## Starting design

The starting design was a 63-residue minibinder that laid two helices against the reverse transcriptase zinc-binding domain from Macleaya cordata. All structures and outcomes described here were computed, and none was tested experimentally.

Target sequence: MPLNNLKKRGHHIANGCYLCLDQVESPPHVLLHCTYSHEIWDEIIPRFGWCWVCPSSVLSFAQSWPSKGFSKIGKLIWQFVPAAIFWTIWIERNRRVFDNKSKDPIVLSHEVKTLIHFWVSSHYQDLKIPLHQFIFNWDTLFM

Starting binder: SIRILKQMIEMFKEKIEEMEKEVKEMKKSGSPDLKFYEENLEELKVVLKYYEKRLEKEEKKEQ

Helix 1 of the binder followed a target helix, with Ile4, Met8 and Met11 covering a patch formed by the target's Ile106, Val107 and His110. The binder's Arg3, Glu14 and Lys15 made salt bridges to the target's Asp104, Lys103 and Glu111, respectively. Further along, the binder's Met19, Phe36, Tyr37 and Asn40 gathered around the target's Phe118. The rest of helix 2, from Glu43 to Tyr51, ran across the target's Leu131 and Phe136 and reached back to His110.

## Round 1: Y51F

Y51F was predicted to destabilize the complex severely. In helix 2 of the binder, Tyr51 had hydrogen-bonded to the target's His110 and rested against both His110 and Phe136. Phenylalanine keeps the ring but lacks the hydroxyl, and the variant could not be placed reliably. The starting design may have depended on that hydrogen bond, and it remained the current lead.

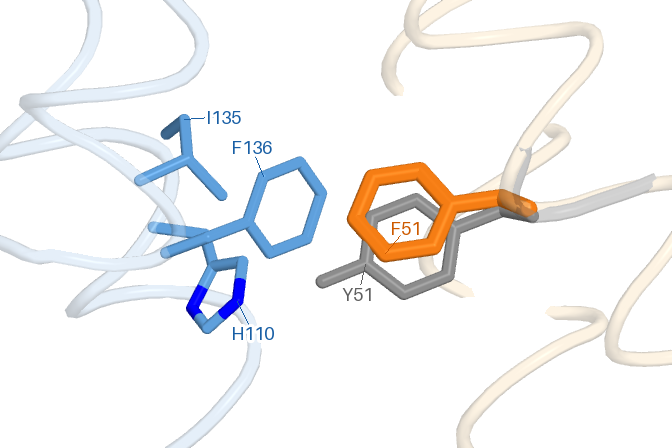
Y51F, laid onto the earlier pose near target His110, Ile135 and Phe136, with the old side chain in gray, the new one in orange and target residues in blue. Here and below, any dashes link polar atoms that lie close in one sampled model; a bond that most other predictions lack is treated as absent in the text.

## Round 2: K15F

With K15F, predicted binding was greatly reduced. The binder's Lys15, in helix 1, had lain against the target's Glu111 and formed a salt bridge with it. No dependable pose emerged with phenylalanine, plausibly because a neutral ring cannot pair with a carboxylate. The substitution was dropped.

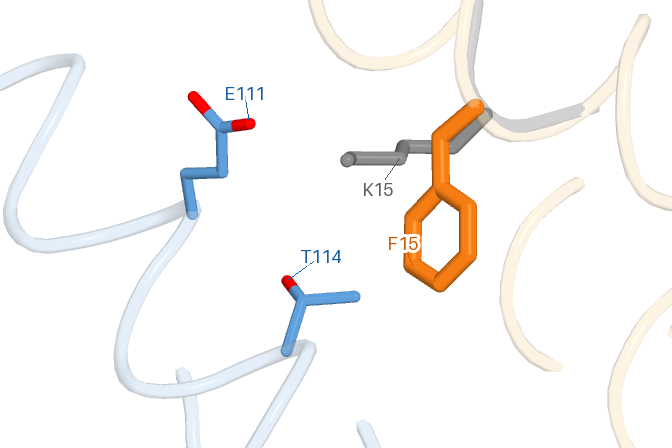
K15F, laid onto the earlier pose beside target Glu111 and Thr114.

## Round 3: R3K

R3K reduced predicted binding and was not kept. Near the start of helix 1, the binder's Arg3 had formed a salt bridge with the target's Asp104, whereas lysine made no lasting contact. Both are positive, so arginine's longer reach and broad guanidinium group probably made the difference.

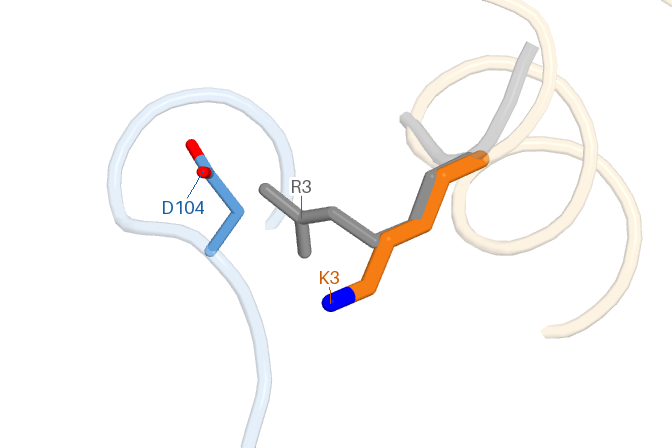
R3K and target Asp104.

## Round 4: K15D

K15D was predicted to destabilize the complex strongly, so the current lead stood. The substitution replaced the binder's salt bridge to the target's Glu111 with a short acidic side chain, and the binding mode became uncertain. Like charges may have repelled, although the loss with neutral phenylalanine suggested that removing lysine was costly in itself.

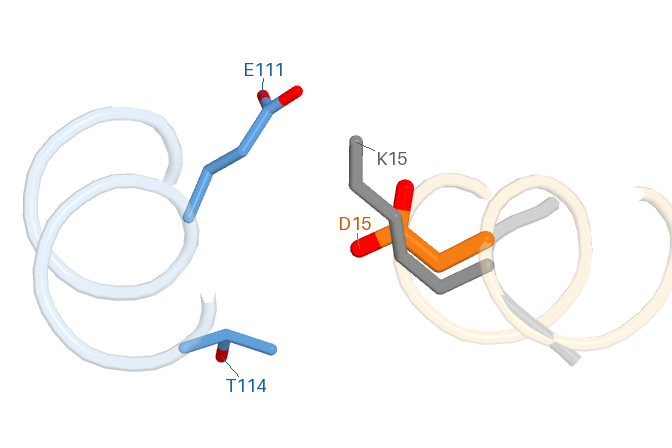
K15D, laid onto the earlier pose with target Glu111 and Thr114.

## Round 5: Y51L

Predicted binding fell sharply with Y51L, which was set aside. Leucine at binder position 51 offered neither a hydroxyl for the target's His110 nor a flat ring to lie against His110 and Phe136. No convincing pose was found, suggesting that hydrophobicity alone was not enough here.

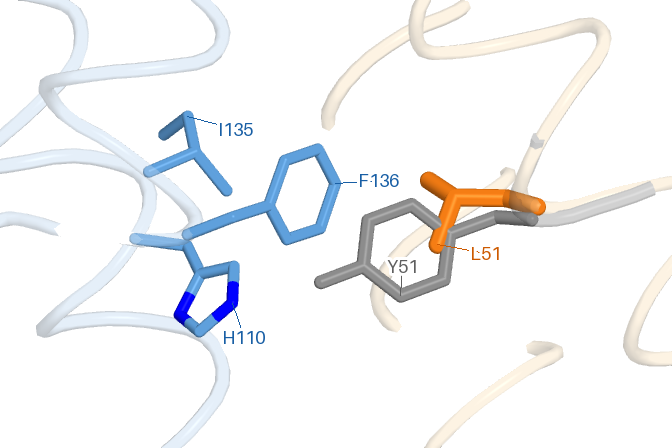
Y51L, laid onto the earlier pose near target His110, Ile135 and Phe136.

## Round 6: M8T

M8T brought a large reduction in predicted binding and went no further. The binder's Met8 had stretched from helix 1 across the target's Ile106, Val107 and His110, but the threonine variant had no well-defined placement. Threonine is shorter, more polar and less suited to helices, so it probably could not cover this largely nonpolar patch.

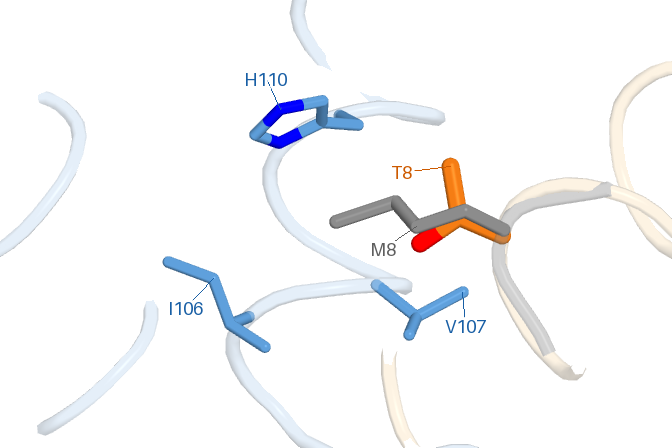
M8T, laid onto the earlier pose against target Ile106, Val107 and His110.

## Round 7: E14D

E14D was predicted to stabilize the complex and became the current lead. The binder's Glu14, in helix 1, had formed a salt bridge with the target's Lys103, while the shorter aspartate held no steady contact. The binder's Met11 also lost touch with the target's Val107. These losses did not explain the gain, but they suggested that the salt bridge was dispensable.

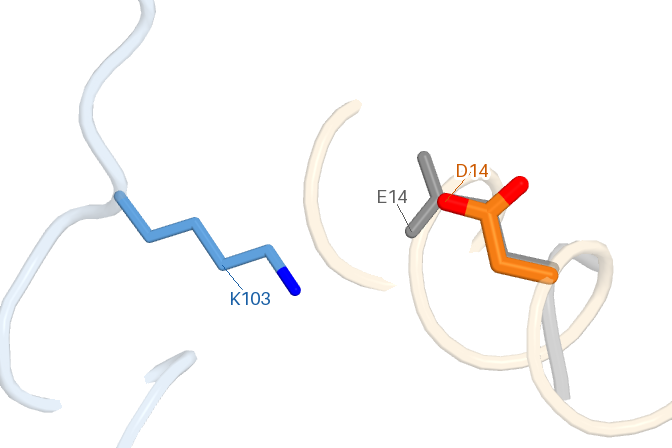
E14D and target Lys103.

## Round 8: F12L

F12L, made on the E14D design, greatly reduced predicted binding. The binder's Phe12, in helix 1, had only grazed the target's Thr114 and Ile135, yet the leucine variant could not be docked with confidence. Such light contact hardly accounted for the loss, though the ring may have filled space or braced the binder's helices. Phenylalanine stayed.

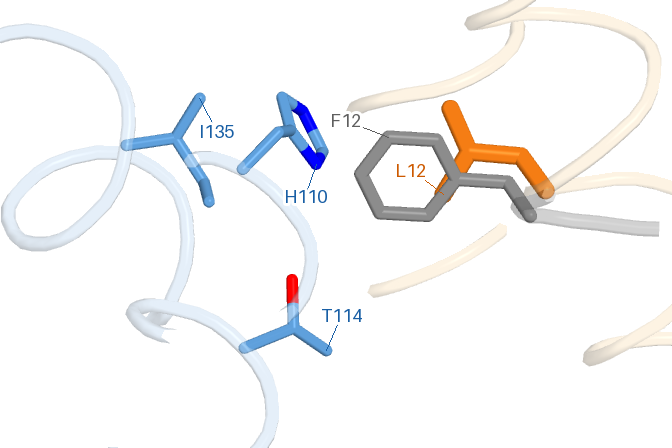
F12L near target His110, Thr114 and Ile135.

## Round 9: L44F

L44F was predicted to destabilize the complex markedly and was discarded. In helix 2, the binder's Leu44 had sat against the target's Leu131. With phenylalanine the arrangement was unresolved, perhaps because a larger, rigid ring crowded a space that suited a branched aliphatic side chain.

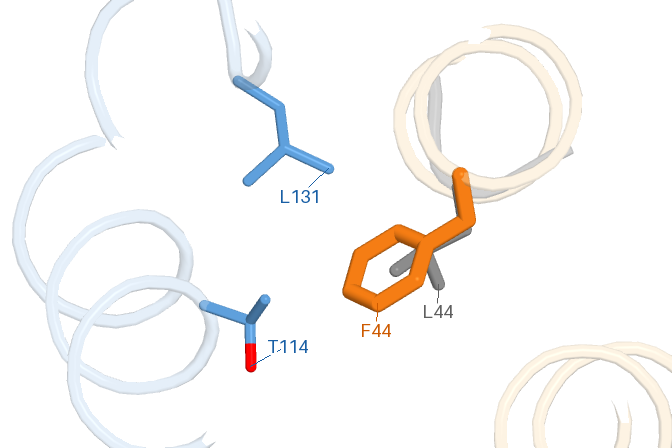
L44F with target Thr114 and Leu131.

## Round 10: E43P

After E43P, predicted binding was much reduced, and the current lead was retained. The binder's Glu43 had leaned on the target's Leu131 and hydrogen-bonded to its backbone. Proline cannot supply that side-chain bond and also tends to break helices. Either effect in helix 2 could explain why no reliable pose remained.

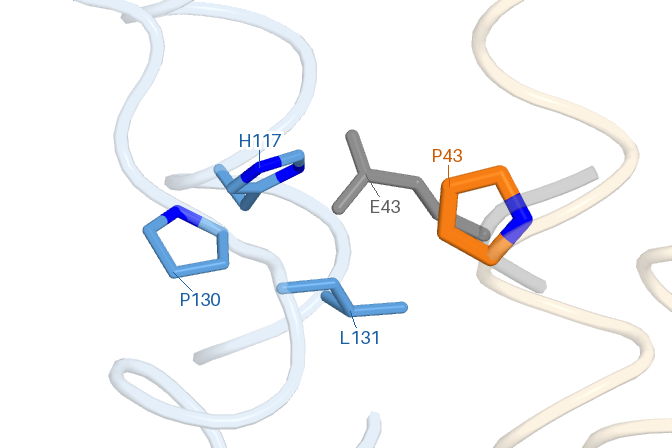
E43P near target His117, Pro130 and Leu131.

## Round 11: Y37F

Y37F lowered predicted binding and was not carried forward. In helix 2 of the binder, both the old tyrosine and the new phenylalanine lay against the target's Phe118. The contacts therefore left the decline unexplained, although the hydroxyl may have suited a partly solvent-exposed position.

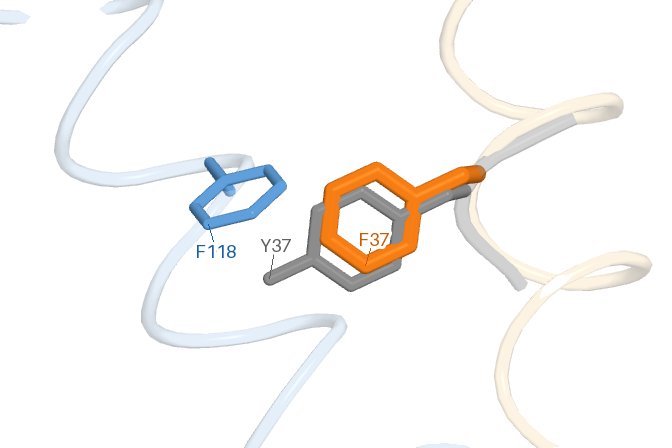
Y37F beside target Phe118.

## Round 12: Y51R

Y51R led to a steep drop in predicted binding, so tyrosine stayed. Arginine can donate hydrogen bonds, but the variant found no trustworthy pose. A flexible, charged side chain was probably a poor replacement for the binder's aromatic ring against the target's His110 and Phe136.

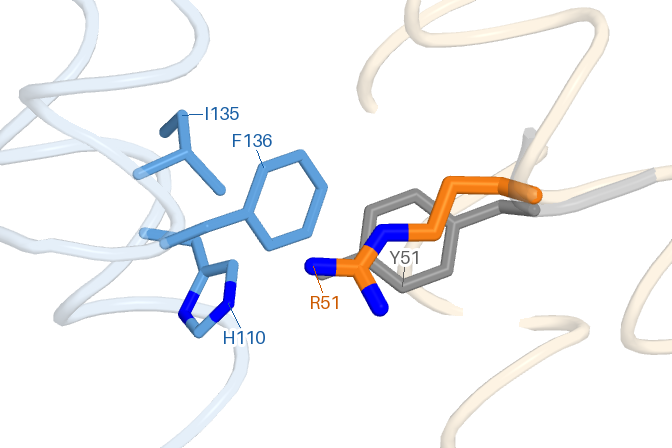
Y51R, laid onto the earlier pose near target His110, Ile135 and Phe136.

## Round 13: K15F

K15F, now on the E14D background, was predicted to destabilize the complex heavily and was rejected. The salt bridge to the target's Glu111 disappeared and the binder took a different pose, with its Phe15 against the target's Pro27, Val30, Leu31 and Trp90. That hydrophobic patch suited an aromatic ring chemically, but apparently did not make up for leaving the original pose.

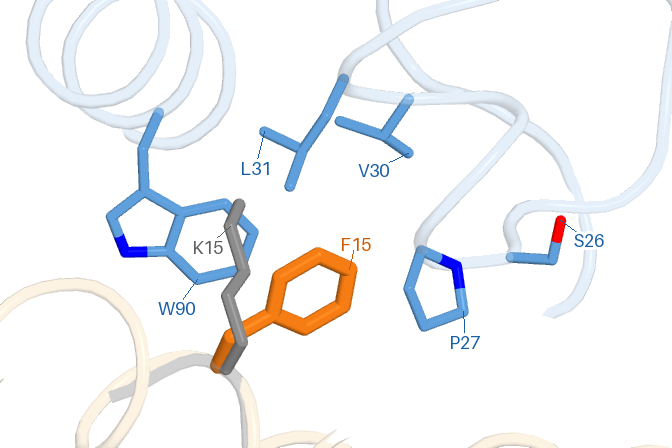
K15F, with the old binder laid onto the new pose near target Ser26, Pro27, Val30, Leu31 and Trp90.

## Round 14: F12S

F12S cut predicted binding substantially, leaving the current lead in place. Serine removed the binder's ring from beside the target's Thr114 and Ile135, and the model settled on no clear complex. Together with the leucine result, this suggested that position 12 needed aromatic bulk despite its faint contacts.

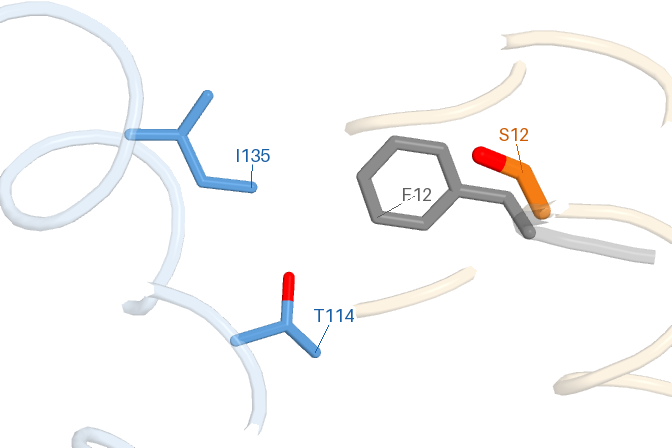
F12S near target Thr114 and Ile135.

## Round 15: F12Y

F12Y greatly improved predicted binding and joined E14D in the current lead. Where the binder's Phe12 had only brushed the target, tyrosine pressed against the target's Thr114 and hydrogen-bonded to it. The binder's Met11 regained contact with the target's Val107, and its Lys15 now met Thr114 too. Keeping the ring while adding a hydroxyl probably seated helix 1 more firmly. Serine had offered a hydroxyl as well, but without the bulk or reach.

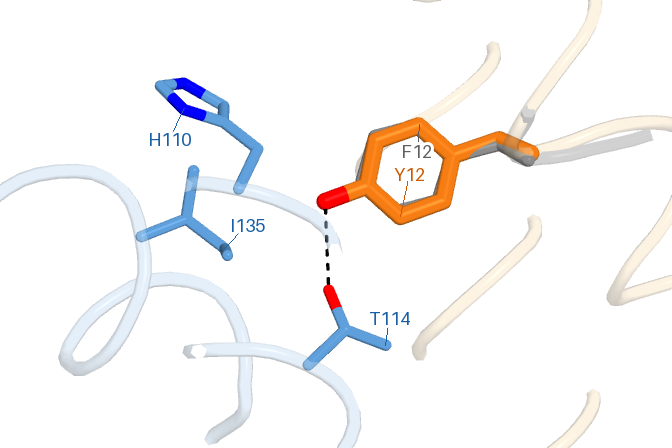
F12Y with target His110, Thr114 and Ile135.

## Round 16: Y51F

Y51F, made on E14D/F12Y, left predicted binding essentially unchanged, and the current lead kept tyrosine. The binder's Phe51 still lay against the target's His110 and Phe136, though the hydrogen bond was gone and the binder's Met8 lost contact with the target's Ile106. The same substitution had been very costly in round 1. An interface better anchored elsewhere could apparently spare this hydroxyl, although the two backgrounds differed at both positions 12 and 14.

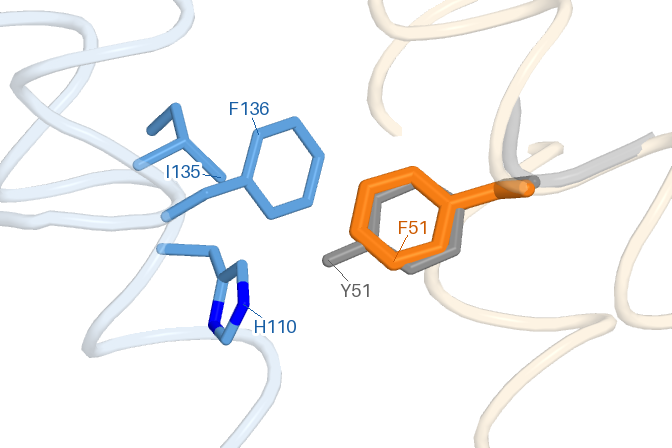
Y51F near target His110, Ile135 and Phe136.

## Round 17: K15F

On E14D/F12Y, K15F was predicted to destabilize the complex severely and was not adopted. The binder's Lys15 had been touching the target's Thr114 and Glu111, with a salt bridge to the latter. Phenylalanine left the placement uncertain, suggesting that even this improved interface relied on the charge pair.

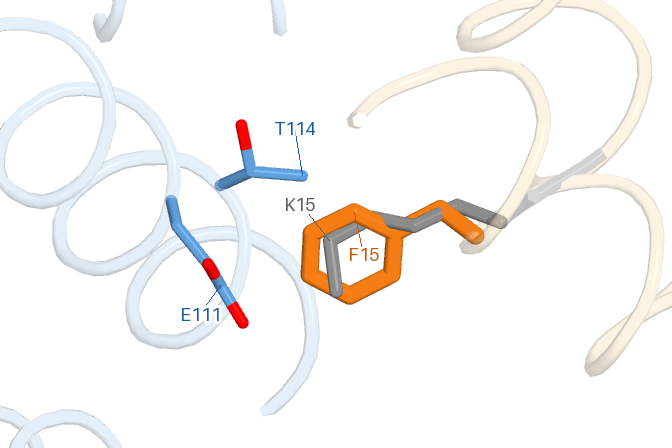
K15F beside target Glu111 and Thr114.

## Final design

The best design overall was E14D/F12Y, with predicted binding greatly improved over the start and a confidently modelled interface.

Final binder: SIRILKQMIEMYKDKIEEMEKEVKEMKKSGSPDLKFYEENLEELKVVLKYYEKRLEKEEKKEQ

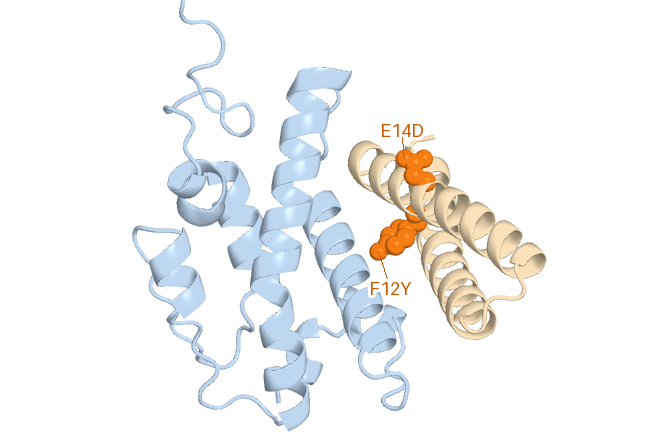
The whole final complex, with the target in pale blue, the binder in pale orange and the side chains changed from the start as orange spheres.

## What the target wants from a binder

The predictions favored a helix 1 that matched both the nonpolar and the polar parts of the target surface. Binder position 8 preferred methionine to threonine over the target's Ile106, Val107 and His110, with the binder's Ile4 and Met11 alongside. Position 12 did best with tyrosine, whose ring and hydroxyl engaged the target's Thr114. Lysine was favored at position 15, opposite the target's Glu111, and arginine at position 3, opposite its Asp104. At position 14, aspartate outperformed glutamate despite giving up the salt bridge to the target's Lys103.

In helix 2, the predictions favored tyrosine at position 37 against the target's Phe118, and glutamate at 43 and leucine at 44 near its Leu131. Position 51 called for an aromatic ring against the target's His110 and Phe136. Tyrosine was the safer choice there, since phenylalanine was tolerated only in the improved design.

The models argued against smaller side chains at binder positions 8 and 12, an aromatic or acidic residue at 15, proline at 43, a bulky ring at 44, and leucine or arginine at 51. Even the conservative substitutions R3K and Y37F reduced predicted binding.